The antibody Fv described here covered a short helix and neighbouring loops and strands on the UPF0311 protein ATE68_15480 from Pseudomonadota. This surface mixed small nonpolar and aromatic residues with charges of both signs. All structures and outcomes were computed, and no affinity was measured.

Target sequence: MHLEPLLRMRVDLGNRYPIGPIPKGRRNVWQLGGGTVEGPRIKGTVAPVGGEFELIDQEGVFHIDVRLVIVTHDMANIFVQYFGVANTTPQAAAKYKAGETVDFGETYFATQPRFETSHARYSWLNHVMAVAEGRGDGRAVEYLMYQCVPDQSIGLARADSVFRFDG

Starting binder: VH: EVQLVQSGAEVKKPGASVKVSCKASGFLFYDVEEHWVRQRPGQGLEWIGWIDVDEYDTMFDPKFQGKARITVDASISTAYLELSRLRSDDTAVYYCSRPLMRYWGQGTLVTVSS VL: AVVMTQTPLSLPVTLGQPASISCKSSQSARELYDLIYLNWFQQRPGQSPKRLIYLASLLSSGVPDRFSGSGSGTDFTLKISRVEAEDLGVYYCWQENGDLATFGQGTKLEIK

Co-folded model of the target and the binder:
């Protein structure tokens, strides 16, 4: 299996509604303020609806839970839901607090997006498994999303070439 | 994009009070601290204090304790600095800033003269 | 009360040459997880201050890499590797210590 570029997406956060400390950690609910989508087969915007239902657990790990709508340039609606994990370090947290960007790869920041649409031009998205990496400054998040594509090779030889554990 | 827009210039007499507003747009993930800073004519920057915009806790430099008050109206994303018992040496430009002084308001001139 | 002392208070420079500004604190800067909450600011005439350096040594977004910060404990330094005309103005250090913060007096960078 290999990854192929699917799209890049910028999500602007809107108002924050702090729920505060709960038994699971700290909850914030974010309104989404819009955004942009660019890719080889998908171009459009993020509608200013949906939300991020962020949980920061007791160990300080971010659990990402987002629902949003992409509106394509040709007026199709694509529902997107993603869950993710973002580990932060004290250094990254201080950069966020300072209003600075934590870039791709500075911390673990990965999501698992899923897509739903009834529009015939985009219905192939219903059958895509995807992963994404993120960067942001606490105000907007940029994602690079990749679709999972099966390789043509078959059988146990691929497992041996990638997952060799004798050593 | 983060913007801090302050209210316009004020002219006050000694003994009066003034309330300067700072409207924030473009919320930041960890952006809970708002700071206030003054600069008297020809002088350097003086830190006044800060507020946690979620919990409304405040802290002030001892020089401003009892003179300055910081409040927040979250419904319009606006913080306020209130100064009481104004004297002529309170004439200054007053700035709001967030977070860790990354972004600054344009400043508000407060002139105190008889 | 924390006192921040900058030296020099006035620094005449020649364009294209290096400049260095010192900031000494009466108390150590706040350290949490080896983080030092000390910032450097530039204020050009008639403008709001601009943050150059945060966490003692990190360059703020959009700031040219000819600026650098260093130091620990009570002693901190801002350096400009090659002074340009746009760098003229007043420079301030700022330290957070507990829940209080303090600016240094400022250092005026001006043409020799």

Heavy- and light-chain residues carry the prefixes H: and L:, numbered sequentially along each chain, and target residues have no prefix. Initially, the light chain lay along the helix from P90 to A98 and reached E100 just beyond it. CDR-H3 met K97, A98 and E100, while CDR-H1 extended toward G138 and R139. This design was the first baseline.

With L:L35M/L:Y54W/L:S61R, the modelled interface deteriorated sharply. L:L35 in CDR-L1 had rested against P90 and Q91, framework residue L:Y54 against K95, A98 and E100, and L:S61 in CDR-L2 had hydrogen-bonded to E100. The mutant could not be placed reliably on the target. Larger side chains may have crowded the helix, but no single mutation could be blamed.

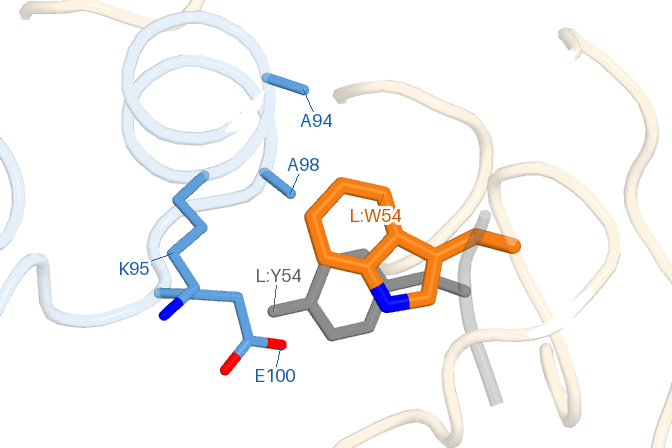
L:Y54W beside A94, K95, A98 and E100, with the old side chain gray, the new one orange and target residues blue. Dashes in these pictures mark polar contacts in a single prediction; a bond that most other predictions lack is treated as absent in the text.

H:D57E, in CDR-H2, was predicted to be neutral. Neither acid made a lasting contact with the target, so the extra methylene presumably had little to act on.

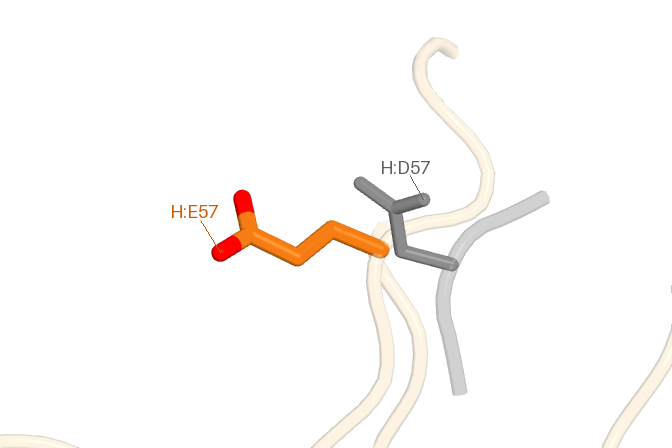
H:D57E, with no target residue near enough to draw.

H:F29D left the ranking essentially unchanged. In CDR-H1, the phenylalanine had lain against E54, F62 and G138, with a main-chain hydrogen bond to G138. Aspartate gave these up and only grazed W30, suggesting that the ring contributed less than its contacts implied.

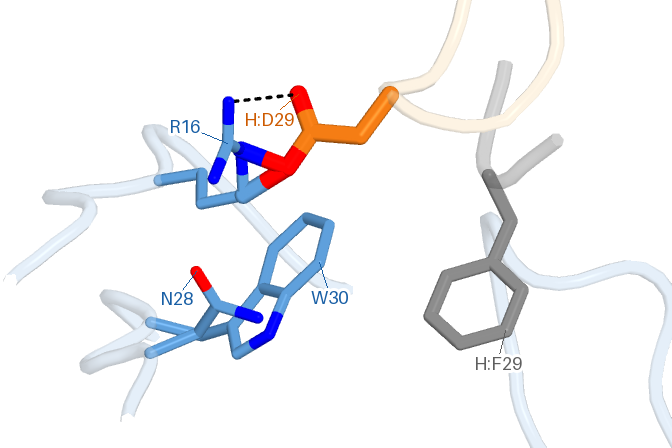
H:F29D near R16, N28 and W30, with the old binder superimposed on the new pose.

The H:F29N design also ranked level with the baseline. Asparagine settled against N15 and R16 and hydrogen-bonded to the R16 backbone, so a polar contact may have compensated for lost aromatic packing.

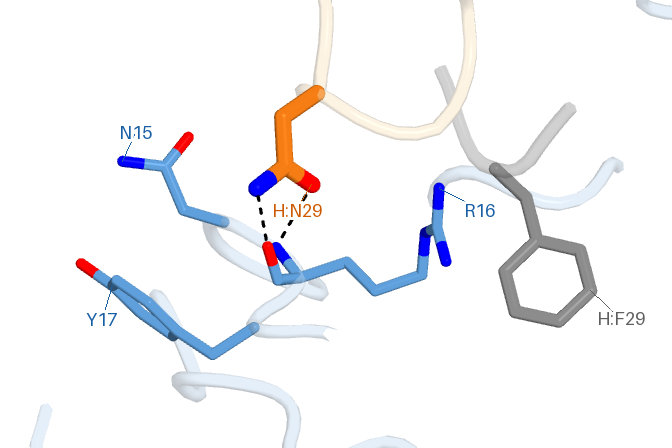
H:F29N near N15, R16 and Y17, with the old binder superimposed on the new pose.

H:F29L likewise made no appreciable difference. Leucine retained the F62 contact and the main-chain bond to G138, which H:L28 now touched as well. Acidic, polar and aliphatic replacements had all been tolerated, perhaps because this loop could sit in several ways. None was adopted.

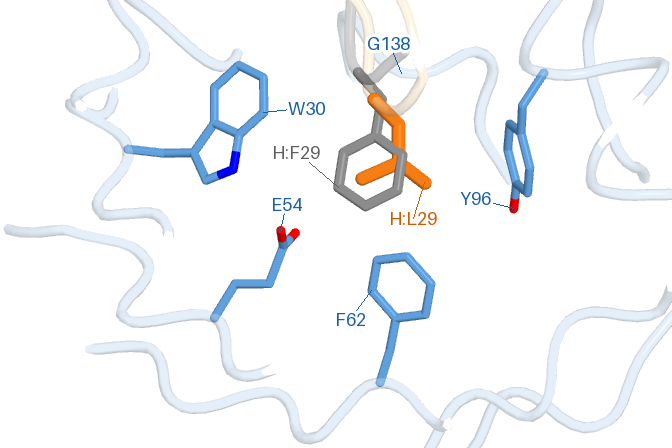
H:F29L among W30, E54, F62, Y96 and G138.

The combination H:F27N/H:V32I/L:S60A ranked worse. In CDR-H1, H:N27 traded the phenylalanine's packing against N15 for hydrogen bonds to the backbone of L13 and G14. H:I32 remained at the fringe of R16, and L:A60 in CDR-L2 at the fringe of E100, while L:Y37 gained contact with A94. The new bonds may not have repaid the loss of the ring, although the mutations' effects could not be separated.

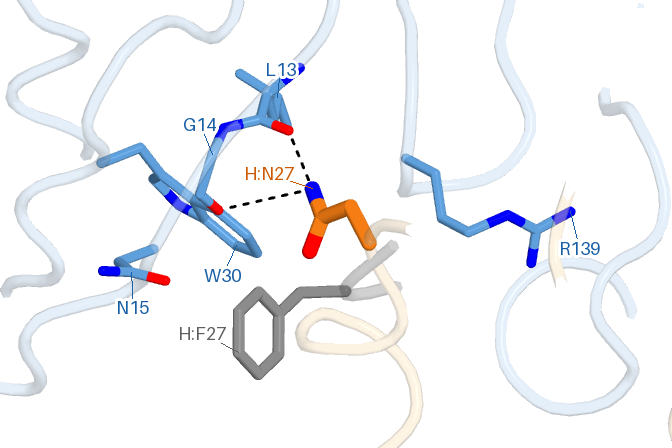
H:F27N near L13, G14, N15, W30 and R139.

H:P99S, in CDR-H3, improved the modelled interface. Proline had contacted K97, whereas serine lay against A98. Elsewhere, H:L28 gained G138, H:F29 moved from G138 to R16, H:Y30 left F62, and the salt bridge from H:D54 to R16 disappeared. These exchanges did not clearly explain the gain, but removing proline's backbone constraint may have let the loops settle more favorably. This design became the baseline.

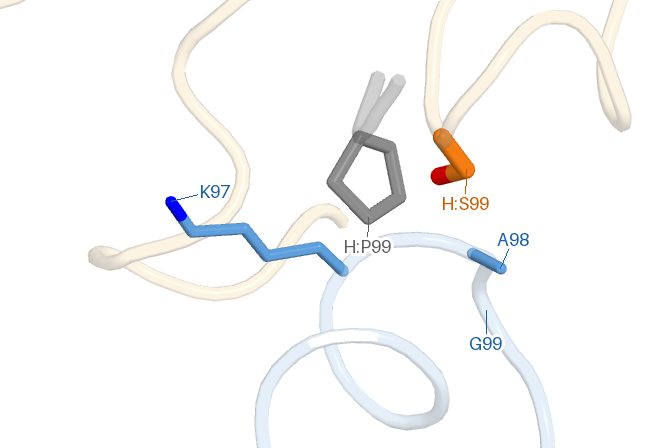
H:P99S beside K97, A98 and G99.

H:L100D/L:Y54I/L:S61T was predicted to be deleterious. In CDR-H3, aspartate kept the leucine's A98 contact and formed a salt bridge with K97, and L:T61 preserved the hydrogen bonds to E100. However, L:I54 lost K95 and only brushed A98 and E100. H:R102 also lost its salt bridge to E100, and L:Y33 its backbone bond to Q91. Although H:E33 paired with K97 and H:D54 with R16, the added salt bridges apparently did not offset the poorer fit around the end of the helix.

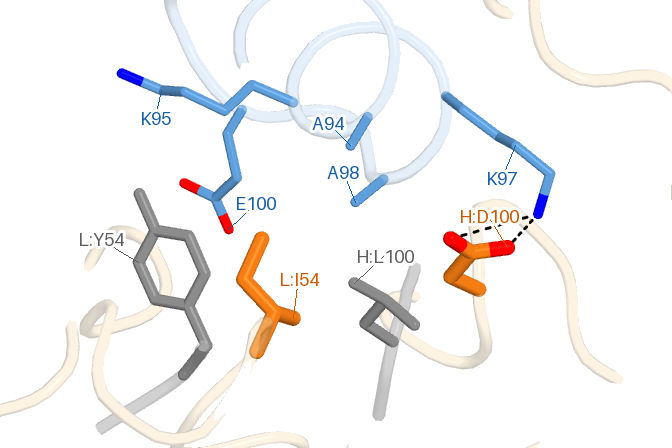
H:L100D and L:Y54I near A94, K95, K97, A98 and E100.

The L:L35F design was expected to be a weaker binder. Leucine in this baseline touched P90, Q91 and A94, but phenylalanine no longer reached A94. The backbone bond from L:Y33 to Q91 disappeared, and L:R30 came close to the similarly charged K97. A bulky, flat ring probably suited this end of the helix less well than a compact aliphatic group.

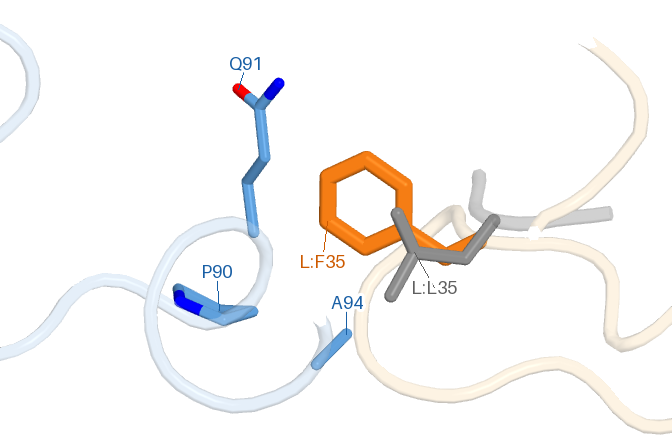
L:L35F beside P90, Q91 and A94.

H:D31I/L:Y33D/L:L35I ranked better. In CDR-H1, an aspartate with only marginal contact to K97 became an isoleucine resting against it, plausibly along the lysine's hydrocarbon stem, while H:E33 formed a salt bridge with the same residue. In CDR-L1, L:D33 still touched P90 but lacked the backbone bond to Q91. L:I35 kept P90 and Q91 and gave up A94, which L:Y37 now covered. Closer engagement of K97 was a reasonable explanation, though no mutation was tested alone. All three were carried into the new baseline.

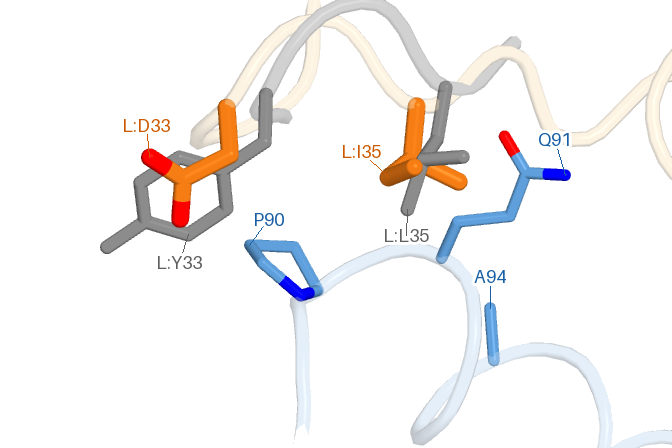
L:L35I and L:Y33D near P90, Q91 and A94.

The conservative CDR-H3 mutation H:M101L had no clear effect on the ranking. Neither side chain consistently reached the target, and the methionine was retained.

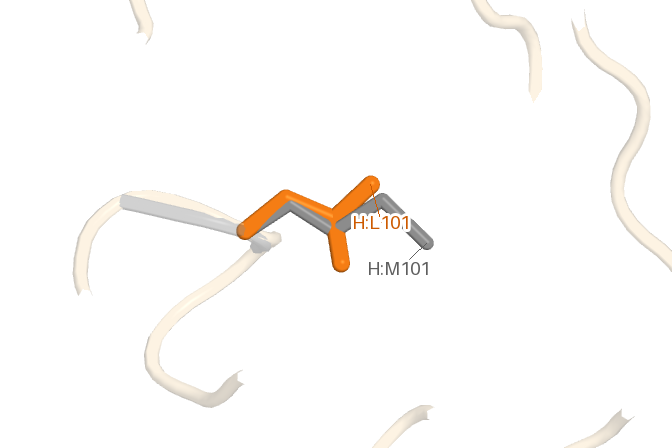
H:M101L, with no target residue within drawing range.

L:S60D was predicted to be strongly deleterious. Serine had sat at the edge of E100, and aspartate placed a negative charge beside that carboxylate. Neighbouring L:S61 lost its backbone hydrogen bond to E100. Repulsion was the likely cause, and the design fell despite new salt bridges from H:D54 to R16 and from L:E96 to K97.

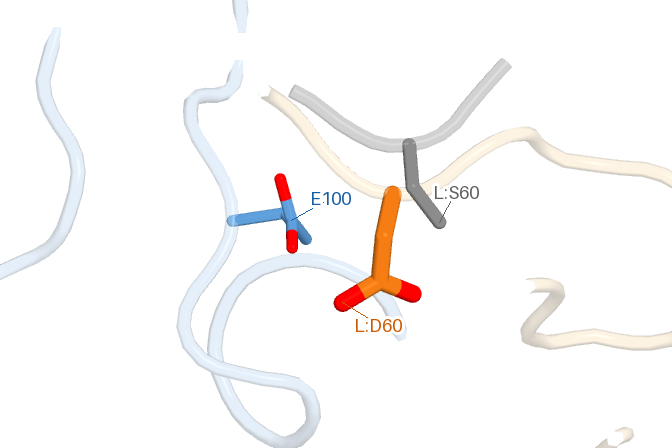
L:S60D beside E100.

The modelled interface deteriorated greatly with H:G26E/H:L28K/L:Y37D. In CDR-H1, H:E26 replaced a backbone hydrogen bond to R139 with a salt bridge, but H:K28 left the leucine's place against G138 and R139 for N15. H:F29 lost R16 and W30, and H:Y30 exchanged its bond to the D137 backbone for contacts with W30 and F62. In CDR-L1, L:D37 lost the tyrosine's contact with A94. Putting charges in place of packing residues probably cost more than the salt bridge returned, though each mutation's share was unresolved.

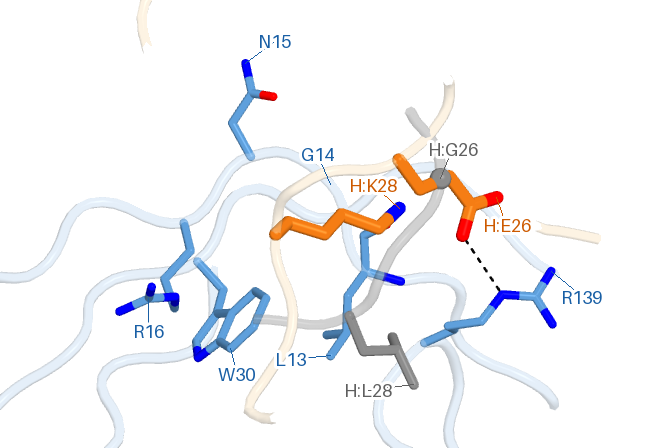
H:L28K and H:G26E near L13, G14, N15, R16, W30 and R139, with the old binder superimposed on the new pose.

H:L28M/H:Y30F/L:S60Q ranked about the same as the baseline and was not adopted. Methionine kept G138 and R139 and also reached W30. Phenylalanine stayed against Y96 and touched G138 but lacked the tyrosine's hydrogen bond to the D137 backbone. L:Q60 remained at the margin of E100, and tolerance of this uncharged residue supported the inference that aspartate's charge had been the problem.

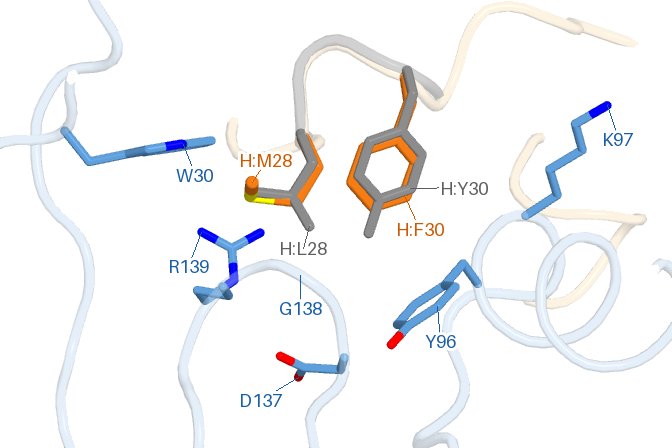
H:L28M and H:Y30F among W30, Y96, K97, D137, G138 and R139.

The best design therefore carried H:D31I/H:P99S/L:Y33D/L:L35I. It ranked far above the starting design, and its interface was predicted with moderate confidence.

Final binder: VH: EVQLVQSGAEVKKPGASVKVSCKASGFLFYIVEEHWVRQRPGQGLEWIGWIDVDEYDTMFDPKFQGKARITVDASISTAYLELSRLRSDDTAVYYCSRSLMRYWGQGTLVTVSS VL: AVVMTQTPLSLPVTLGQPASISCKSSQSARELDDIIYLNWFQQRPGQSPKRLIYLASLLSSGVPDRFSGSGSGTDFTLKISRVEAEDLGVYYCWQENGDLATFGQGTKLEIK

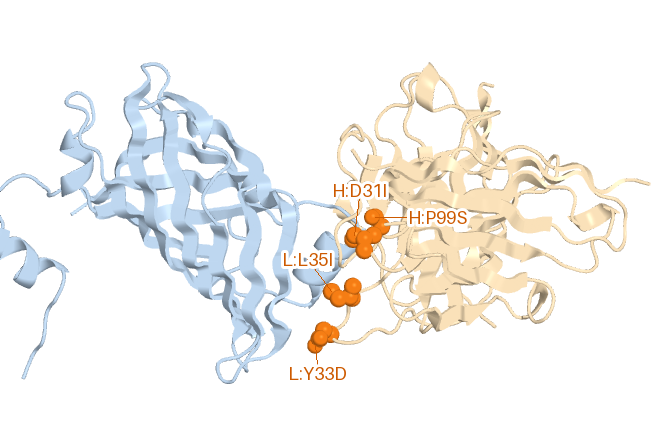
The final complex, with the target pale blue, the binder pale orange and side chains that differ from the start as orange spheres.

For this target, the predictions favored a binder that fitted the helix closely and complemented the charges at its end. Along the helix, they favored a compact aliphatic residue at L:35 against P90 and Q91, and serine over proline at H:99. The best design also kept tyrosines at L:37 over A94 and at L:54 across K95, A98 and E100, positions altered only in combination. K97 was met by nonpolar H:I31 and H:L100 and acidic H:E33, while E100 was held by basic H:R102 and L:R51 and by hydrogen bonds from L:S61. In CDR-H1, a nonpolar residue at H:28 and an aromatic at H:30 covered the G138 loop and Y96, whereas H:29 tolerated varied chemistry in the starting design. The predictions argued most clearly against an acid at L:60 or phenylalanine at L:35, and more tentatively against replacing packing residues with charges, even when new salt bridges appeared.